We start with a nanobody of 118 residues, modelled against a phage family protein. All three of its CDR loops and part of its framework lie across a target helix and the neighbouring strand.

The target: MSNEKQIEQEIQDKGLNAPRLTPDHIDSKIKAIRYLTGDVAPAFAHEDYFAKEDKGTPCLTICILTLENGFTVTGESACASPENFDKLIGQKIAYENARNKIWQLEGYLLKEKLHQAELDKQF

The starting design: QVQLVESGGGMVQPGGSLRLSCAASGFTISSQWMSWVRRAPGKGPEWVSTIIGGAGLTNYADSVKGRFTISRDNAKNTLYLQMNSLKPEDTALYYCAAVMWETNQKHWGQGTQVTVSS

The two are predicted to dock like this:
Amino acid sequence: MSNEKQIEQEIQDKGLNAPRLTPDHIDSKIKAIRYLTGDVAPAFAHEDYFAKEDKGTPCLTICILTLENGFTVTGESACASPENFDKLIGQKIAYENARNKIWQLEGYLLKEKLHQAELDKQF
Amino acid sequence: QVQLVESGGGMVQPGGSLRLSCAASGFTISSQWMSWVRRAPGKGPEWVSTIIGGAGLTNYADSVKGRFTISRDNAKNTLYLQMNSLKPEDTALYYCAAVMWETNQKHWGQGTQVTVSS
Repeated sequence: MSNEKQIEQEIQDKGLNAPRLTPDHIDSKIKAIRYLTGDVAPAFAHEDYFAKEDKGTPCLTICILTLENGFTVTGESACASPENFDKLIGQKIAYENARNKIWQLEGYLLKEKLHQAELDKQF
Repeated sequence: QVQLVESGGGMVQPGGSLRLSCAASGFTISSQWMSWVRRAPGKGPEWVSTIIGGAGLTNYADSVKGRFTISRDNAKNTLYLQMNSLKPEDTALYYCAAVMWETNQKHWGQGTQVTVSS
């Protein structure tokens, strides 16, 4: 049971009607997803000396989410060693980390909208 | 008991099409991280495609993009992979994989063989 779902259930149980973000709202903002991993980006290995000898990049997964408005967020994950690299787990964790940034962005946007609405009432 | 059972594999000529199915039991696929992974002879596992839970977003390996389509039928609790324009290099054992959202536990099916040859 996810924390997001448990929190949403508590809000509904308490009858709180103020505007708020939901998991479905956050998910609705994601238009596209792309992944970069060290094992599938050999062009980066030819750019400079550190890239060629970097043993950490093979354990790295980067998730890139493009939002409906064109803004992008990234999330990442890393394994402890290349032998334990799990592409499916790495992709999921990187996705979760990128998605968490959307919560922060949408939260700021909601606060700004409510603030502007209060100012508009005064004028 | 989580179970994943793949089907739909077989032999096909280059340029042909196949549709793989993965019947899931013991959990509901619509809320989980569902993927196809393949293993070619003598090679390690290669991620093919993922469909993400509630949003239904999909992603594909560059080697299959534009040719393969991942989908699901939530009412039948079944994941699909439509494979078009098949090439000999698509020959592999194809596995359905699930990563449980809450626990990150990973489950695999037994795989279904796809062989593309003239």

Numbering is sequential along each chain, without an antibody scheme. Target Leu88 sits among the binder's Ser35, Val37, Val99, Lys106 and Trp108. Target Lys92 meets binder Trp33 and CDR3, while CDR2 reaches target Ile30, Ile33 and Tyr95.

Each mutant is made from the best design so far, the incumbent, and compared with it. Every structure and binding effect here comes from calculation, not experiment.

## Mutant 1

First come I52L, L57V and N59M, at CDR2 positions touching target Tyr95, Ile30 and Ile33 respectively. Predicted binding is reduced. No reliable pose emerges, so we cannot tell which contact suffers.

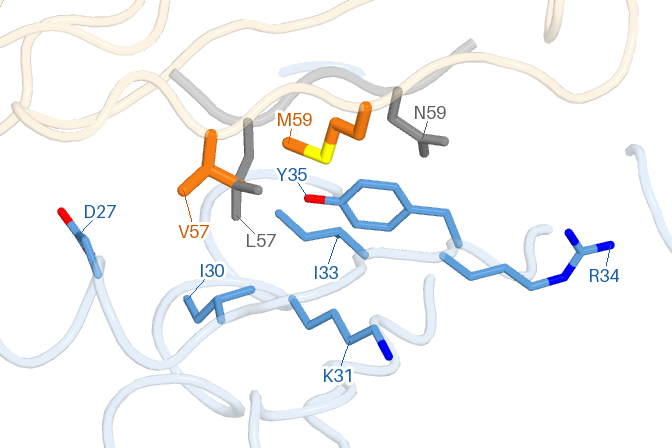
N59M and L57V near target Ile30, Ile33 and Tyr35, with old side chains gray, new ones orange and target residues blue. Only one of the repeated predictions is pictured each time, with dashes for its possible hydrogen bonds; the discussion ignores those that don't recur across predictions.

## Mutant 2

E102Y replaces a CDR3 glutamate that rests against target Ser2 and hydrogen-bonds to its backbone. The predicted effect is strongly negative. The placement becomes uncertain, but a bulky ring may fit poorly where a carboxylate accepted that bond.

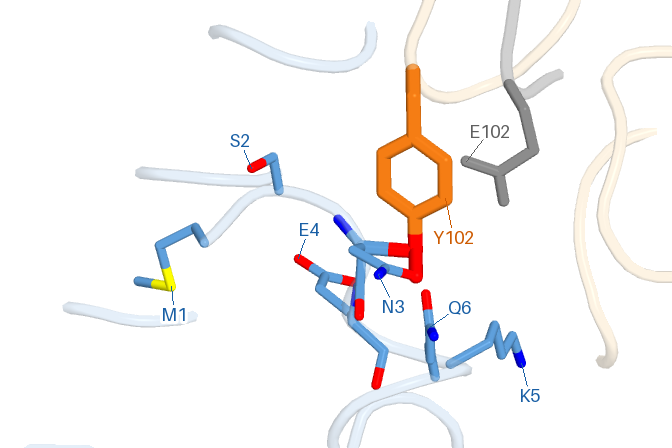
E102Y beside target Met1 through Gln6.

## Mutant 3

Now E102W changes that same neighbour of target Ser2, while W33N removes a CDR1 ring touching target Tyr35, Gln91, Lys92 and Tyr95. This is a poorer predicted binder, with no dependable pose. Asparagine probably cannot cover the surface tryptophan does, though either edit could be responsible.

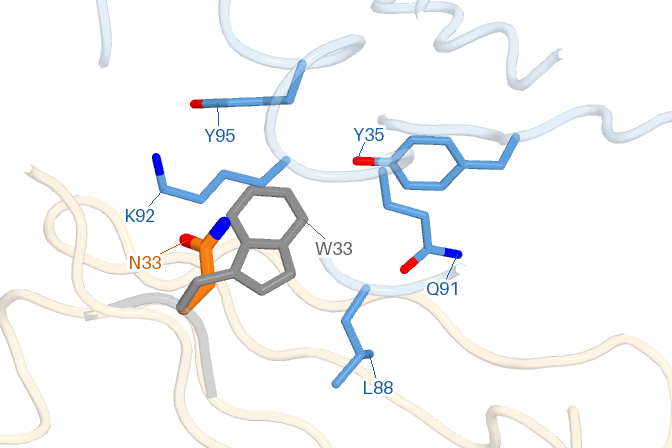
W33N, overlaid on the incumbent's pose, near target Tyr35, Gln91, Lys92 and Tyr95.

## Mutant 4

W33Q and E102Y revisit those contacts, joined by M100Y at a CDR3 residue that grazes target Lys92. The combination is expected to hurt badly. It gives no trustworthy structure, and E102Y, already costly alone, may be explanation enough.

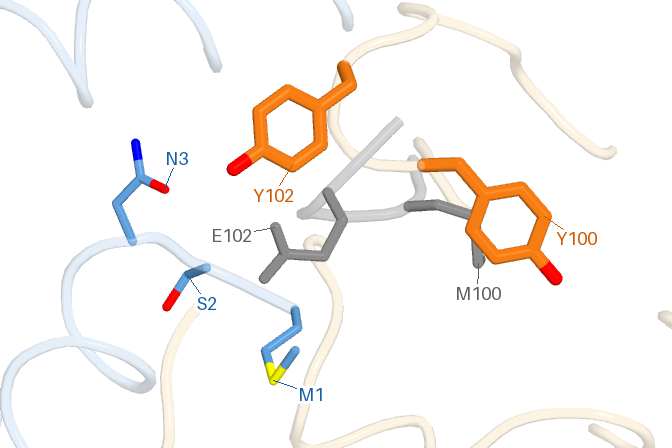
E102Y and M100Y, overlaid on the incumbent's pose, with target Met1, Ser2 and Asn3.

## Mutant 5

Next are T50Y in CDR2, and A97V and V99I in CDR3. Binder Thr50 brushes target Gln91, binder Ala97 brushes target Leu88, and binder Val99 nestles against target Leu88, Ile89 and Lys92. Predicted binding is essentially unchanged. The tyrosine meets target Leu88 and hydrogen-bonds to Gln91, but binder Ser35 and Val37 lose that leucine. Gains and losses may cancel.

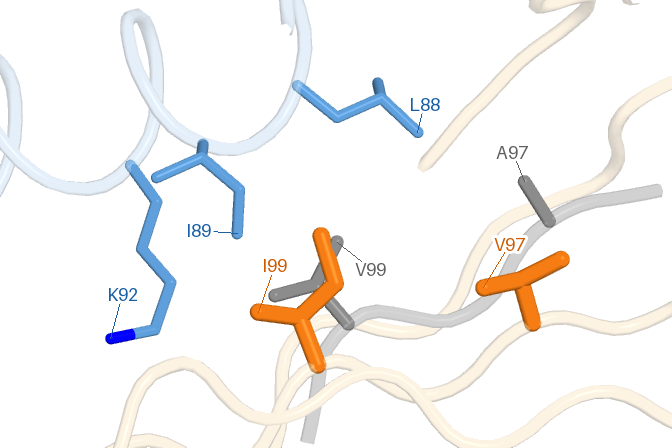
V99I and A97V with target Leu88, Ile89 and Lys92.

## Mutant 6

Back in CDR2, A55K changes a residue just reaching target Asp27, and L57V shortens one resting on target Ile30. The predicted effect is about neutral, so the incumbent stays. Lysine now touches target Ser28 and valine target Ile33, apparently an even trade.

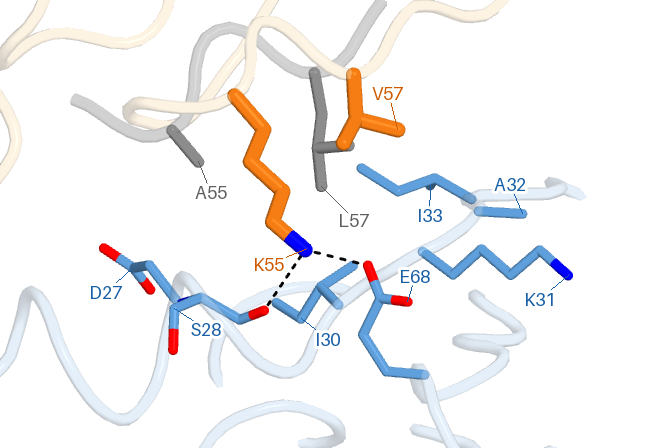
L57V and A55K near target Asp27, Ser28, Ile30 and Ile33.

## Mutant 7

Here V99I returns with A97S, both at positions bordering target Leu88. Predicted binding is reduced, and the pose is unresolved. Since isoleucine was tolerated in mutant 5, a polar serine beside the leucine is a suspect, although the earlier companion edits may have masked a cost.

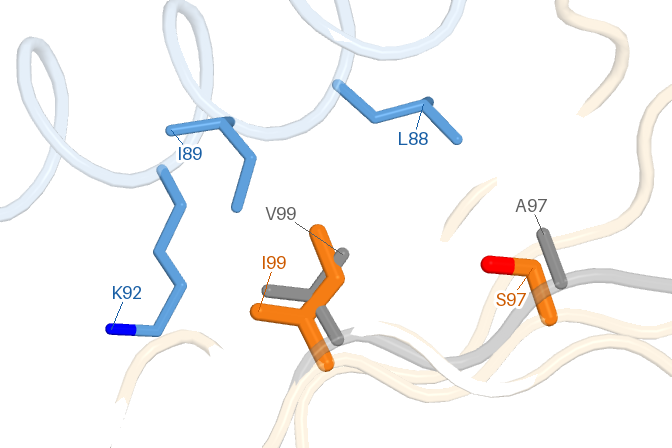
V99I and A97S with target Leu88, Ile89 and Lys92.

## Mutant 8

Consider W101G and K106L in CDR3. The tryptophan lies against target Lys92, Tyr95 and Glu96, with its backbone hydrogen-bonded to that lysine. Binder Lys106 touches target Leu88 and forms a salt bridge with target Asp86.

Predicted binding is improved, and both edits enter the incumbent. Glycine keeps the backbone bond, binder Val99 adds another to target Lys92, and the new leucine finds target Phe85. A more flexible loop may settle closer around the lysine, but we cannot separate that from the new hydrophobic contact.

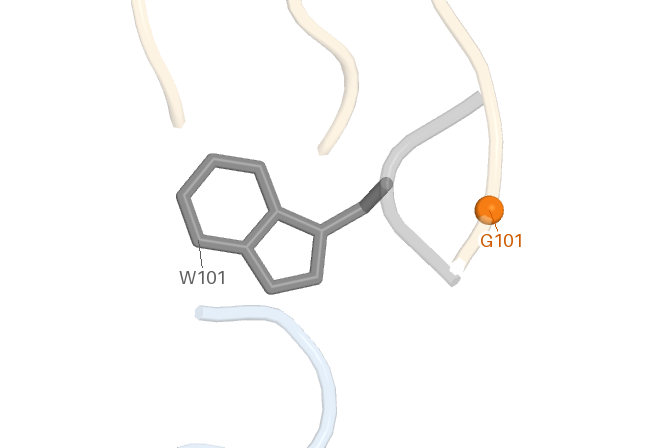
W101G, with the old binder overlaid on the new pose and no target residue near enough to draw.

## Mutant 9

G54Y changes a CDR2 glycine without a steady partner, G101M replaces the glycine bonded to target Lys92, and E102D shortens a residue now skimming target Asn3. Together they are expected to hurt. The tyrosine and methionine make only glancing contacts, and the aspartate makes no lasting one. Binder Val99 loses its backbone bond to target Lys92, which may contribute.

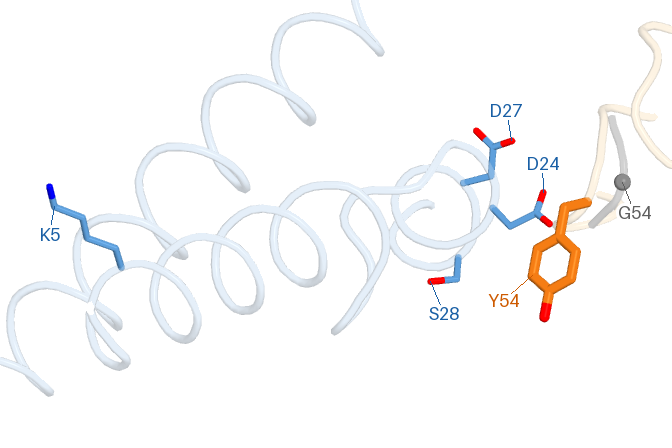
G54Y near target Asp24, Asp27 and Ser28.

## Mutant 10

I52L alters a contact with target Tyr95. With it come G101S and N104D, at two residues hydrogen-bonded to target Lys92, the asparagine also touching target Ile89. The result is a poorer predicted binder. Leucine keeps its contact, and aspartate gains a salt bridge to target Lys92 but sits near target Glu96. That repulsion, plus the loss of both backbone bonds to the lysine, plausibly outweighs the bridge.

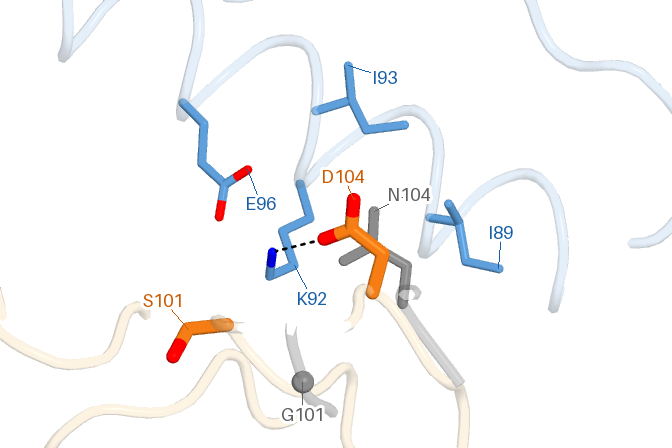
N104D and G101S with target Ile89, Lys92 and Glu96.

## Mutant 11

N59V is a single CDR2 edit, where asparagine leans on target Ile33. It makes a better predicted binder, our new incumbent. Valine reaches both Ile33 and Tyr35 on the target strand, suggesting that this greasy patch prefers a compact nonpolar partner to an amide.

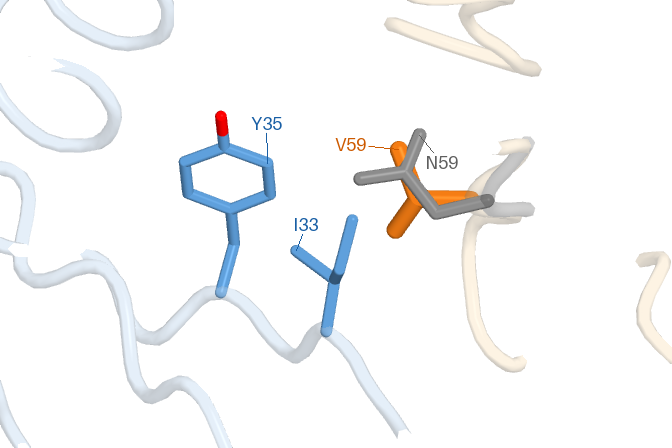
N59V with target Ile33 and Tyr35.

## Mutant 12

W33F, V99F and N104Q change three residues around target Lys92, which between them also cover target Leu88, Ile89, Gln91 and Tyr95. Predicted binding is sharply reduced. Without a credible pose, we can only suspect that this cluster is sensitive to side-chain size.

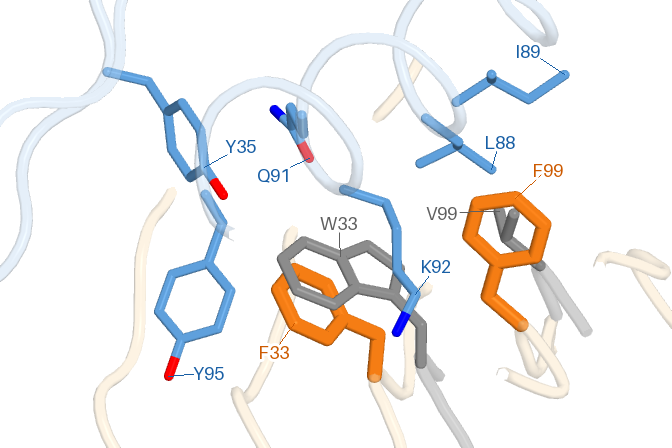
W33F and V99F near target Leu88, Gln91, Lys92 and Tyr95.

## Mutant 13

V99T swaps a methyl for a hydroxyl against target Leu88, Ile89 and Lys92. The predicted effect is negative. Threonine keeps the backbone bond but loses target Leu88, and binder Tyr95 parts from target Phe85. Because the shape hardly changes, polarity is the likely problem.

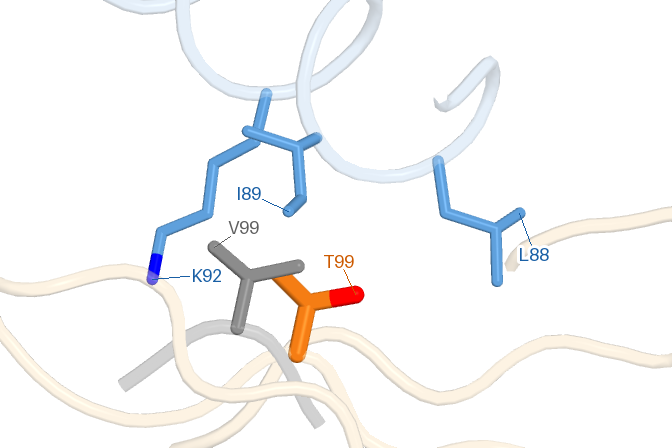
V99T with target Leu88, Ile89 and Lys92.

## Mutant 14

Now take A55K, T58L and V99Y. The alanine rests on target Asp27, the CDR2 threonine grazes target Ile33, and the valine sits against the helix. We get a far poorer predicted binder, and the pose shifts. Lysine gains a salt bridge to target Glu68, but tyrosine gives up target Leu88, Ile89 and the backbone bond to Lys92. Its ring is probably too large for the valine's space.

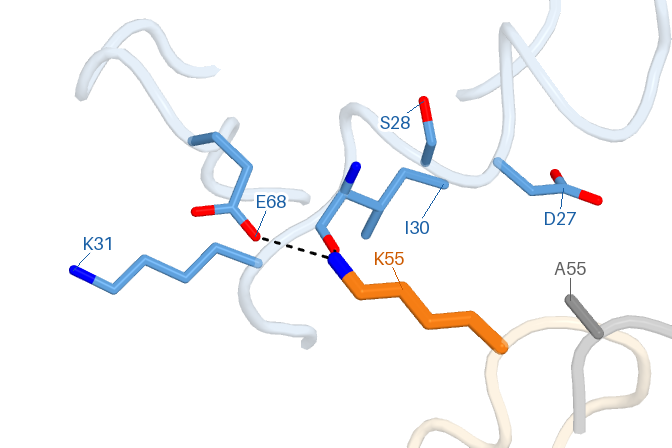
A55K near target Asp27, Ile30 and Glu68.

## Mutant 15

W33D puts aspartate where tryptophan spans target Gln91, Lys92 and Tyr95. Predicted binding is greatly reduced, and no placement is convincing. A negative charge near the lysine seems no substitute for a broad aromatic face.

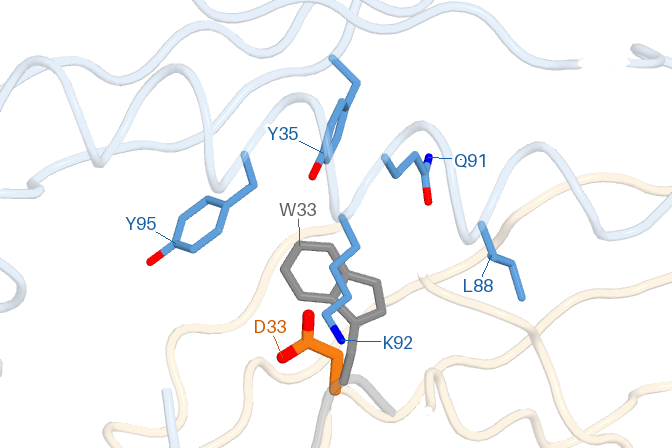
W33D, overlaid on the incumbent's pose, near target Gln91, Lys92 and Tyr95.

## Mutant 16

W33Y offers that surface a different ring, while N104R replaces the asparagine contacting target Ile89 and Lys92. The predicted effect is strongly negative, again without a settled pose. Tyrosine may cover too little, arginine may repel the lysine, or both.

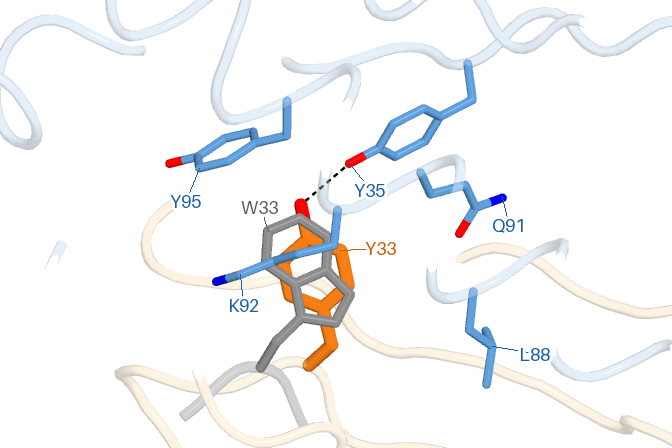
W33Y near target Gln91, Lys92 and Tyr95.

## Mutant 17

Q32E in CDR1 and Q105E in CDR3 change residues with no consistent target contact, and A55S changes the one on target Asp27. These edits are expected to help, and all three join the incumbent. Serine stays on that aspartate, the glutamates remain unengaged, and binder Asn104 adds packing against target Lys92. The contacts do not clearly explain the gain.

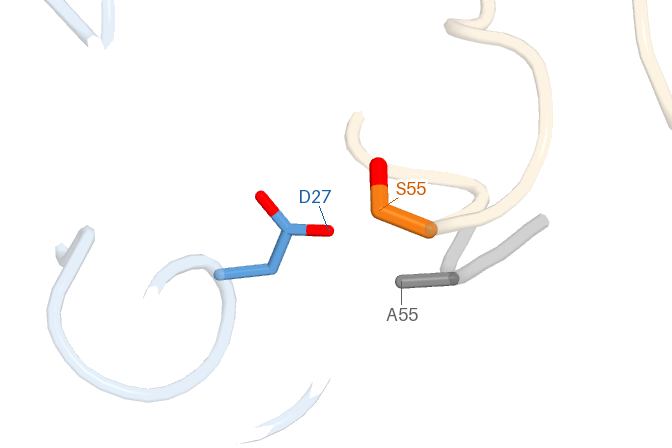
A55S beside target Asp27.

## Mutant 18

S31D alters a CDR1 residue without a steady partner, V59N replaces the valine on target Ile33 and Tyr35, and G101M replaces the glycine bonded to target Lys92. Predicted binding is about unchanged, and the incumbent stays. Asparagine loses target Tyr35 and binder Val99 loses its backbone bond, while methionine keeps its own and lies against the lysine. Given mutant 11 we might expect a cost, so another edit may compensate.

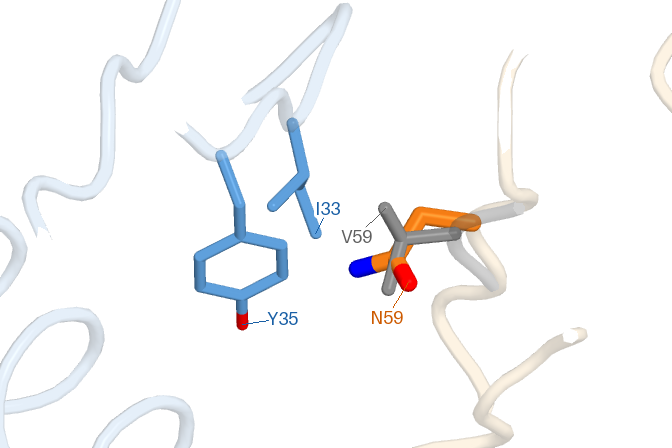
V59N with target Ile33 and Tyr35.

## What the predictions favor

The best design overall is mutant 17, carrying Q32E, A55S, N59V, W101G, Q105E and K106L. It is a far better predicted binder than the start, with an interface modelled at moderate confidence.

Its sequence: QVQLVESGGGMVQPGGSLRLSCAASGFTISSEWMSWVRRAPGKGPEWVSTIIGGSGLTVYADSVKGRFTISRDNAKNTLYLQMNSLKPEDTALYYCAAVMGETNELHWGQGTQVTVSS

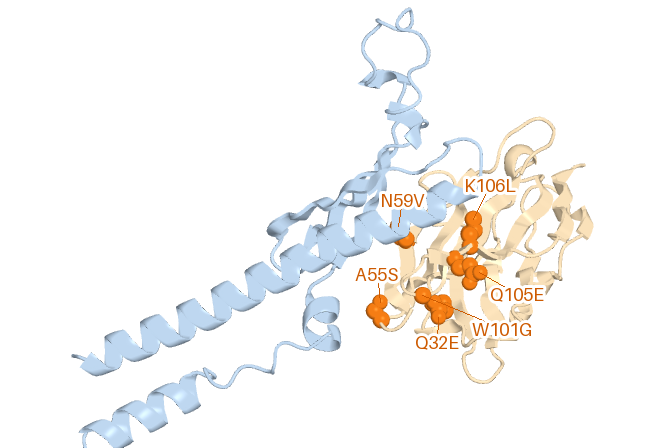
The whole final complex, target pale blue and binder pale orange, with side chains that differ from the start as orange spheres.

So what does this target want? The predictions favor a close fit around its helix: a broad tryptophan at binder position 33, and a compact, nonpolar valine at 99 against target Leu88 and Ile89. Target Lys92 is held by neutral hydrogen bonds from binder Asn104 and the backbones of Val99 and Gly101, though that glycine is never tested alone and methionine is tolerated in one combination.

On the flanks, they favor hydrophobic cover, with binder Leu106 and the framework around target Phe85, and binder Val59 on target Ile33 and Tyr35. They argue against shrinking binder Trp33, placing a hydroxyl or a ring at 99, or placing a ring at 102. Charge at 104 also looks unfavorable, although it appears only alongside other edits. On this surface, a new salt bridge is not expected to repay lost packing and backbone hydrogen bonds.